The target was a bacterial glycoside hydrolase family 13 N-terminal domain-containing protein.

Target sequence: MKNYRSVFILLIFLATGCKSHFAEIRENRLFLYLHHSEARSVELRCSLDGFKAHAATKIDDDLWEVSVPFTAETTYFYIIDGEVFLPSCPFREKDDFGTENCIFIPDM

Starting binder sequence: PSEKQKELIDEFIEKAEAMIEILEKYPDDEEAAELLEELKESVKRLKEARSSKLSEKAAARFISNMASRLTKMEVELSNILKRIESA

Structure prediction before any mutation:
Amino acid sequence: MKNYRSVFILLIFLATGCKSHFAEIRENRLFLYLHHSEARSVELRCSLDGFKAHAATKIDDDLWEVSVPFTAETTYFYIIDGEVFLPSCPFREKDDFGTENCIFIPDM
Amino acid sequence: PSEKQKELIDEFIEKAEAMIEILEKYPDDEEAAELLEELKESVKRLKEARSSKLSEKAAARFISNMASRLTKMEVELSNILKRIESA
């Protein structure tokens, strides 16, 4: 019973220590990263250019990368294998129709 | 809205009406009928915004939200058509 609780705690820490989605700014570009090992295609759709398709590249076994020029706070979502997907992002914006998008807000 | 914003709204109306035309071909499909009604409401709201006294800032927010909605409705339409073609 004690060993089972220890294994359970380790599994929880592994899950919480691995973000499924994150973002950073590098050289005036917004880089977005998504962990998704099963996806065959990942597209970013964002407010910077009216939600045009930006194909992500799989850069590791389960990690996808996409970047766009960064000029302002950005609302976005993914399309994964032809389905709308909202990642586990820290900030979300809800419109009057109940639709949610992720929003990237620069700290500066 | 500004003249540029009215042009964007007109483009959104054209896109929504093209999707409506497609969906009207499948009147007995429940998912198609639901999306059709959502698109008709979107056209109504686009026309109202076009002739409104919204500030440039308020119109920009409306346009961004509508672009997001139309994009998701395009995905839904594509999936409906794939389902129908595979039936």

All structures here were predicted, and every verdict on binding was computed from them rather than measured.

## Mutant 1

For binding to the target, alanine in place of Glu21 with valine in place of Thr71 was predicted to be beneficial. Position 21, in the binder's first helix, made no lasting contact. Valine, in the third helix, rested against target Arg45 and Phe77 as threonine had, and trading a hydroxyl for a methyl plausibly suited that aromatic neighbor. This mutant became the reference.

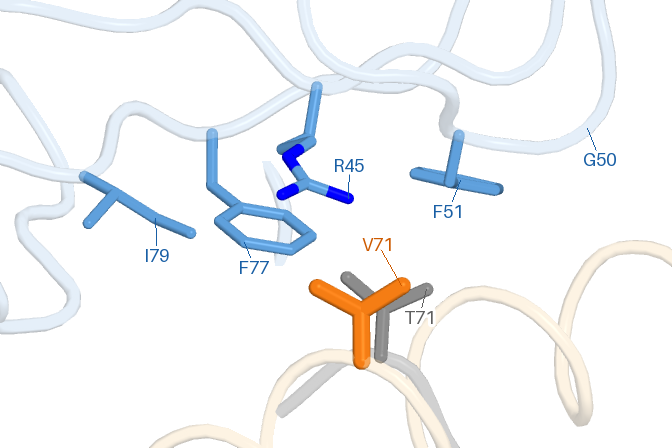
Valine in place of Thr71 near target Arg45 and Phe77, with the old side chain gray, the new orange and target residues blue. Only one of the repeated predictions is pictured each time, with dashes for its possible hydrogen bonds; only those that persist from model to model count as bonds in the text.

## Mutant 2

Computed for leucine in place of Ala67 with aspartate in place of Ser68: much weaker binding. Alanine had grazed target Gly50 and Phe51, while serine lay against Phe51 and hydrogen-bonded to target Asn101. No reliable pose emerged, perhaps because charge beside that ring was costly.

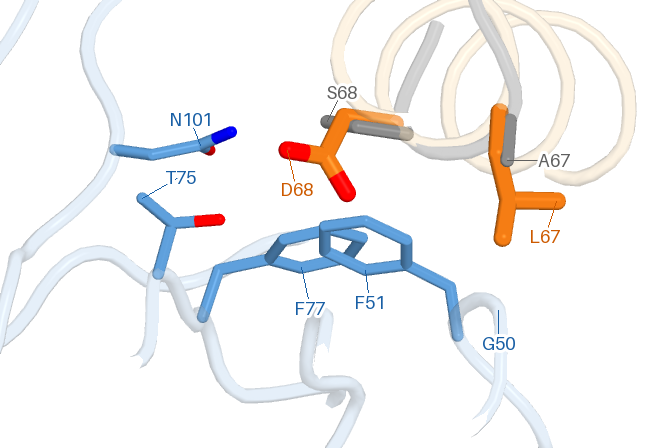
Leu67 and Asp68 near target Phe51 and Asn101, overlaid on the reference pose.

## Mutant 3

Taken as a set, glutamate in place of Lys4, proline in place of Ser42 and alanine in place of Ser86 appeared binding-neutral in the prediction. None of the original residues held the target, and the second-helix proline only brushed target Phe97. The reference stayed.

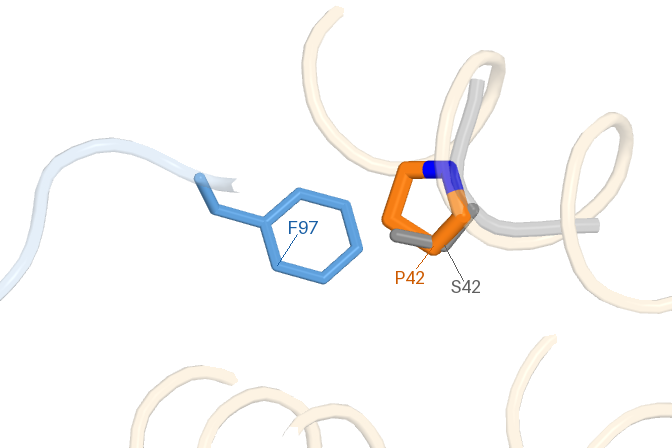
Proline in place of Ser42, near target Phe97.

## Mutant 4

For predicted binding, methionine in place of Arg69 with serine in place of Val75 was very harmful. Methionine kept arginine's contact with target Phe97. Serine hydrogen-bonded to the backbone of target Gly82 but gave up valine's packing against target Ile79 and Val84. Losing that nonpolar contact, arginine's charge, or both could have been responsible.

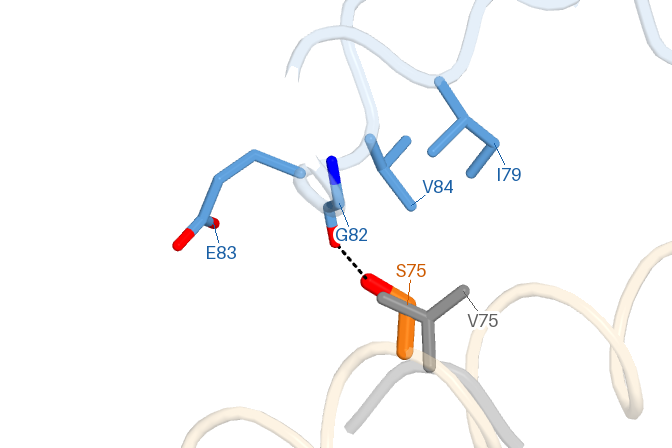
Serine in place of Val75, near target Ile79, Gly82 and Val84.

## Mutant 5

Computed for lysine in place of binder Arg45 with proline in place of Val71: far weaker binding. Lysine lost the second helix's salt bridge to target Asp96 and scarcely reached target Phe97. Proline only skimmed target Arg45, Phe51 and Phe77 and, lacking a backbone NH, may have distorted the third helix.

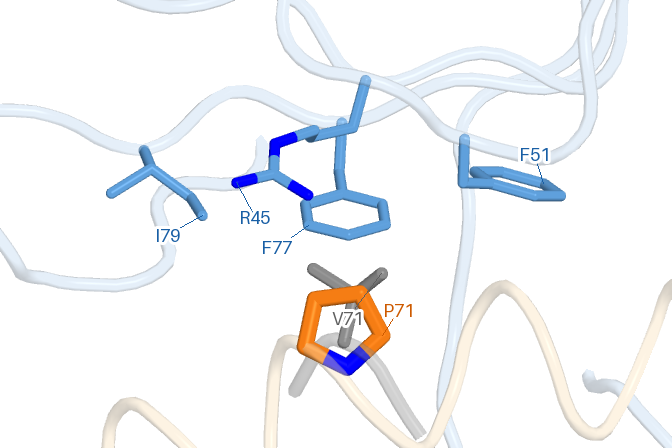
Proline in place of Val71, near target Arg45, Phe51 and Phe77.

## Mutant 6

Together, histidine in place of binder Arg45 and phenylalanine in place of Lys72 appeared to strongly disfavor modelled binding. No dependable pose was found. Lysine had lain along target Phe77, Val84 and Thr99 while hydrogen-bonding to Asn101 and the Glu100 backbone, bonds a phenyl ring cannot make. Histidine was probably also a poor salt-bridge partner for target Asp96.

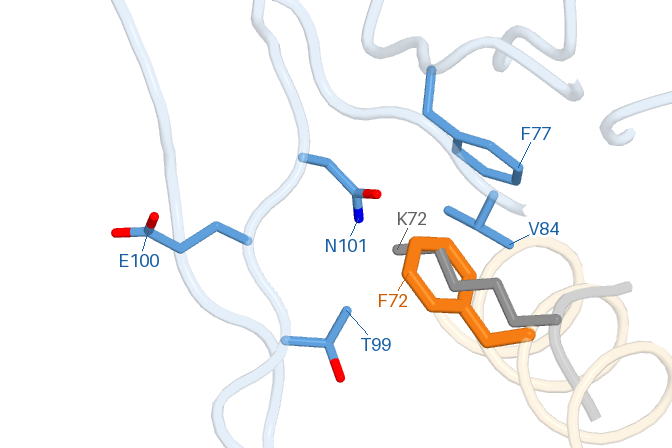
Phenylalanine in place of Lys72, near target Phe77, Glu100 and Asn101.

## Mutant 7

For binding, threonine in place of Ser68 with isoleucine in place of Val75 was predicted to be very harmful. Each added just one carbon, yet the complex could not be placed with confidence. Serine's site by target Phe51 and Asn101, or valine's by target Ile79 and Val84, may have had little spare room.

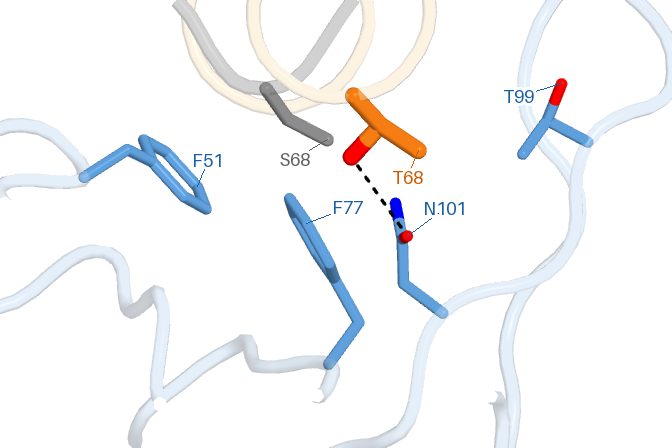
Threonine in place of Ser68, near target Phe51 and Asn101.

## Mutant 8

Computed for arginine in place of Ala67 with glutamate in place of Ser68: much weaker binding. Arginine leaned on target Gly50. Glutamate preserved the bond to target Asn101 and touched Phe51 and Phe77, but brought its negative charge near target Asp95. Repulsion may have outweighed the added packing.

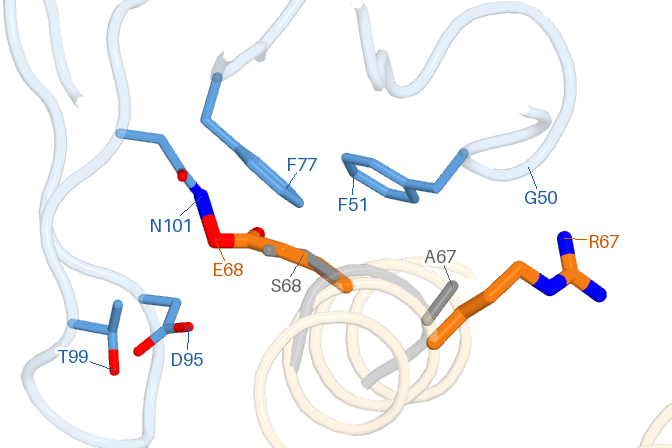
Arg67 and Glu68 near target Gly50, Phe51, Asp95 and Asn101.

## Mutant 9

As a pair, arginine in place of Asn65 and glutamine in place of Met73 appeared to favor binding in the model. Asparagine had hardly reached target Glu93, whereas arginine formed a salt bridge with it and lay against target Asp95. Position 73 stayed off the interface, so a long cation meeting this acidic patch was the likelier explanation. This mutant became the reference.

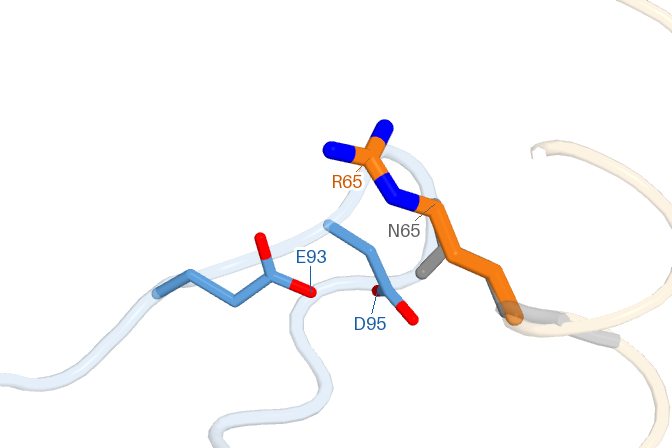
Arginine in place of Asn65, near target Glu93 and Asp95.

## Mutant 10

For modelled binding, leucine in place of Ser68, tyrosine in place of Arg69 and arginine in place of Lys72 were jointly very harmful. No credible pose remained. The original residues had engaged target Phe51, Phe97 and Phe77 respectively, and leucine could not reproduce serine's bond to target Asn101, though the blame could not be apportioned.

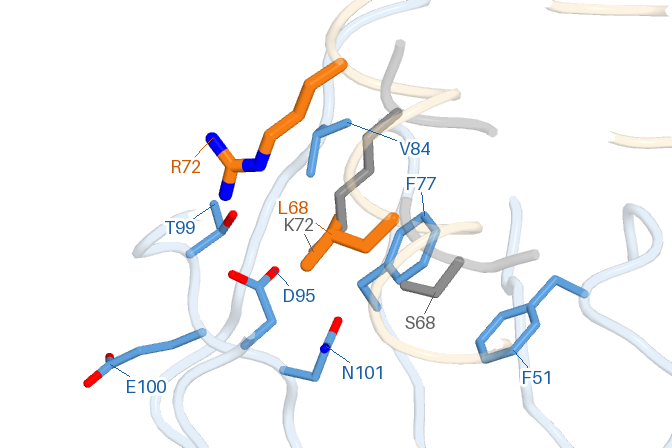
Leu68 and Arg72 near target Phe51, Phe77 and Asn101.

## Mutant 11

Computed for alanine in place of Glu41 with glycine in place of Ser51: essentially unaltered binding. Neither second-helix position had a persistent target contact before or after, and neither mutation was kept.

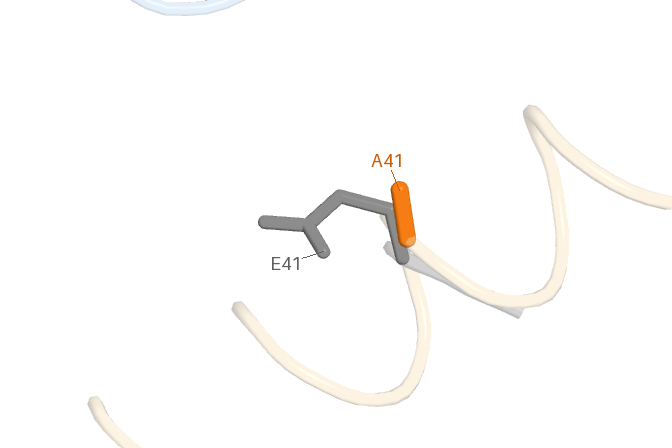
Alanine in place of Glu41, with no target residue close enough to draw.

## Mutant 12

Taken together, phenylalanine in place of Arg65 and alanine in place of Val75 appeared to strongly disfavor predicted binding. The pose became uncertain. Phenylalanine had no charge to offer target Glu93, and alanine was probably too short to cover target Ile79 and Val84.

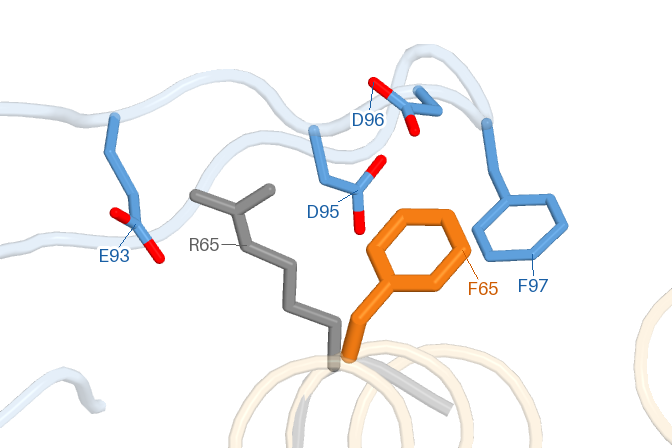
Phenylalanine in place of Arg65 near target Glu93 and Asp95, overlaid on the reference pose.

## Mutant 13

For binding, threonine in place of Ser55 with glutamine in place of Ala67 was predicted to be inconsequential. Loop position 55 stayed clear of the target. Glutamine settled onto target Gly50 and Phe51 and hydrogen-bonded to the Gly50 backbone, but binder Val71 lost contact with target Arg45, possibly offsetting that. The reference stayed.

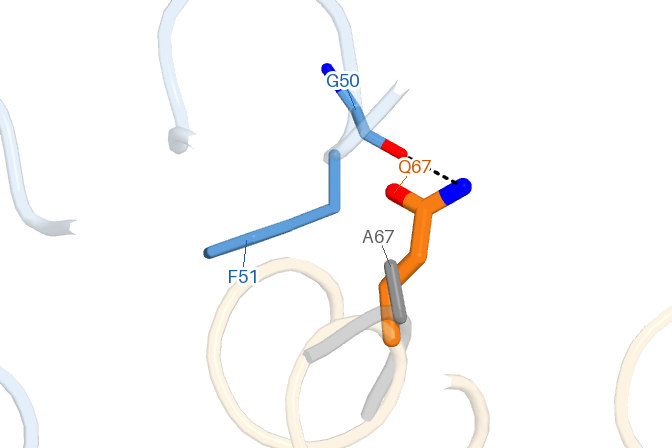
Glutamine in place of Ala67, near target Gly50 and Phe51.

## Mutant 14

Computed for leucine in place of Phe62, methionine in place of Arg69 and arginine in place of Lys72: far weaker binding. Position 62 made no steady contact, methionine still met target Phe97, and arginine reproduced lysine's contacts. However, binder Arg65 lost its salt bridge to target Glu93, and binder Asn79 its bond to the target Gly82 backbone. As in mutant 4, removing the charge at 69, near the target's acidic loop, may have contributed.

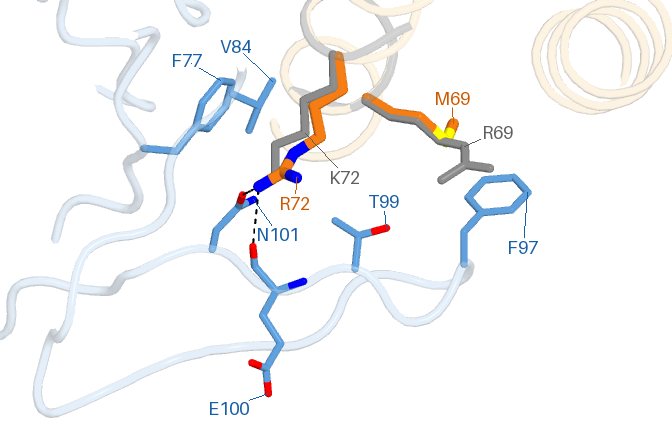
Met69 and Arg72 near target Phe77, Phe97 and Asn101.

## Mutant 15

In combination, lysine in place of Arg65 and asparagine in place of Ala67 appeared binding-neutral in the model. Lysine stayed against target Asp95 without bridging to Glu93, while asparagine bonded to the target Gly50 backbone and touched Phe51. Loss and gain may have cancelled, and the reference stayed.

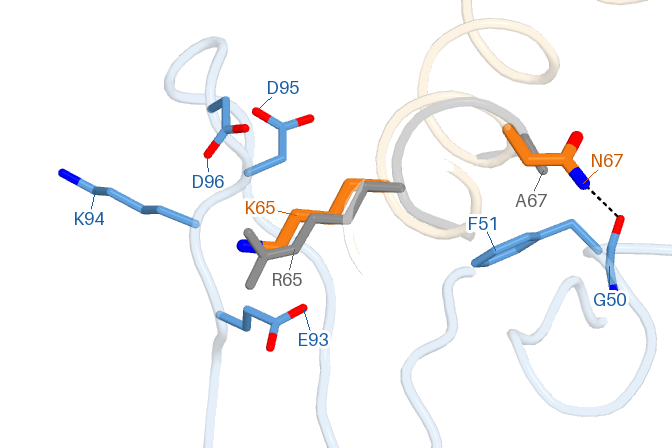
Lys65 and Asn67 near target Gly50, Phe51, Glu93 and Asp95.

## Mutant 16

For predicted binding, glutamine in place of Arg65, lysine in place of Arg69 and arginine in place of Lys72 were inconsequential. Glutamine exchanged the salt bridge to target Glu93 for packing along Asp95, Asp96 and Phe97 and a bond to the Asp96 backbone. Positions 69 and 72 kept their charges and contacts. Binder Ser68 lost its bond to target Asn101, while binder Arg61 paired with target Asp96 and binder Phe62 met target Phe97. Arg72 was thus tolerable here, although the mutant was not adopted.

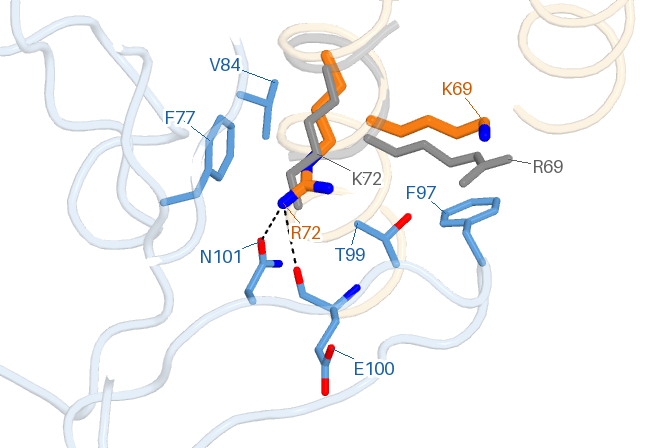
Lys69 and Arg72 near target Phe77, Phe97 and Asn101.

## Mutant 17

Computed for alanine in place of Glu41, alanine in place of Leu54 and glutamine in place of Ala67: tighter binding. Ala41 now touched target Phe97, glutamine again engaged target Gly50 and Phe51, and binder Arg69 gained a salt bridge to target Asp95. Binder Val71 and Val75 lost contact with target Arg45 and Ile79, respectively. Ala41 and Gln67 had each appeared in neutral mutants, and loop position 54 made no contact, so the combination may have reseated the binder. This mutant became the reference.

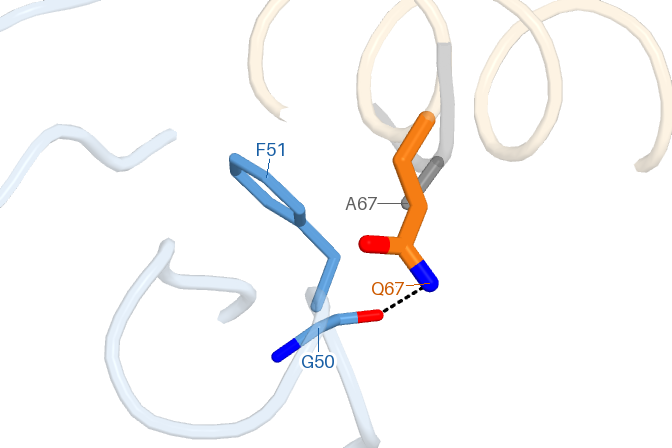
Glutamine in place of Ala67, beside target Gly50 and Phe51.

## Mutant 18

Collectively, alanine in place of binder Arg45, tryptophan in place of Ser68 and valine in place of Lys72 appeared to strongly disfavor computed binding. Tryptophan spread across target Phe51, Phe77 and neighboring residues, and valine still touched target Phe77 and Val84. But the hydrogen bonds to target Asn101 and Glu100 vanished, as did position 45's hold on target Asp96 and Phe97. Bulk apparently could not replace those polar links.

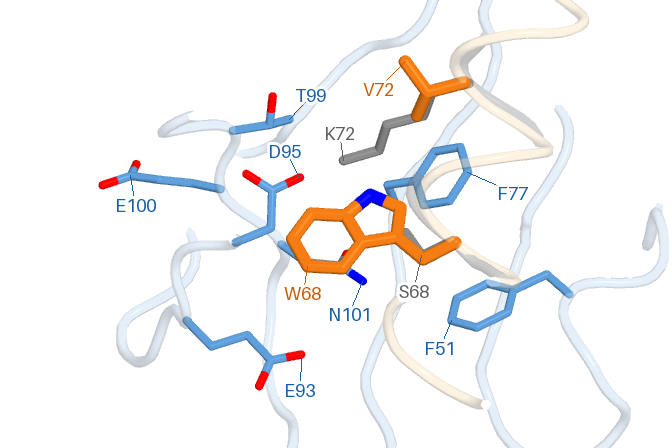
Trp68 and Val72 near target Phe51, Phe77, Glu100 and Asn101.

## Mutant 19

For binding, leucine in place of Ala41, lysine in place of binder Arg45 and tyrosine in place of Phe62 were predicted to be harmful. Leucine and tyrosine only grazed the target's Asp96–Phe97 loop. Lysine retained Phe97 but not the Asp96 salt bridge, and binder Arg69 lost its bridge to target Asp95, which plausibly explained the decline.

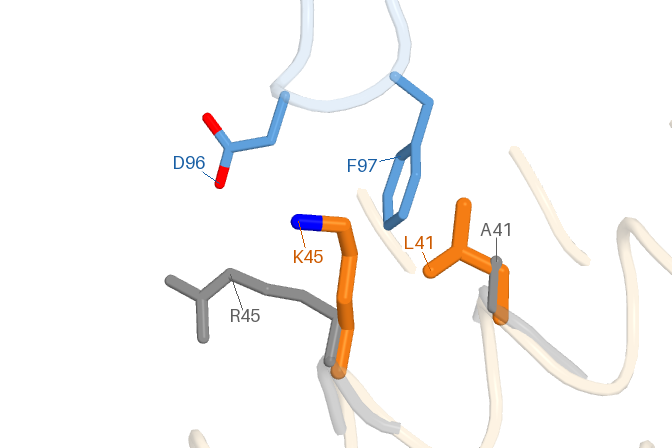
Leu41 and Lys45 near target Asp96 and Phe97.

## What the predictions favored

The best design was mutant 17, which also carried the mutations from mutants 1 and 9. It had a confidently modelled interface and was predicted to bind far better than the starting binder.

Final sequence: PSEKQKELIDEFIEKAEAMIAILEKYPDDEEAAELLEELKASVKRLKEARSSKASEKAAARFISRMQSRLVKQEVELSNILKRIESA

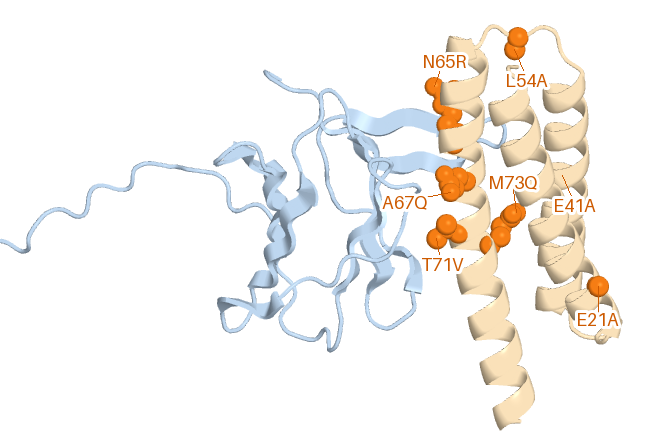
The final complex, with the target pale blue, the binder pale orange and side chains differing from the start as orange spheres.

Every mutant combined mutations, so preferences at single positions remained inferences. The predictions favored positive charge facing the target's acidic patch: binder Arg45 with Asp96, Arg65 with Glu93 and Arg69 with Asp95. Lysine or glutamine at 65 and lysine at 69 were tolerated alongside other changes, whereas every mutant replacing binder Arg45 fared worse. Binder Ala41, Arg45, Met66 and Arg69 surrounded target Phe97.

Along the third helix, the models favored a polar amide at 67 for the target Gly50 backbone, a small serine at 68 for target Phe51 and Asn101, and a long, positive hydrogen-bond donor at 72 for target Glu100 and Asn101. Compact valines at 71 and 75 covered target Phe77 and Val84, and binder Asn79 bonded to target Gly82 and Glu83. The changes to avoid, judging by the mutants predicted to bind much more weakly, were anything larger or acidic at 68, an uncharged residue at 69, a nonpolar one at 72, proline at 71, and serine, alanine or isoleucine at 75.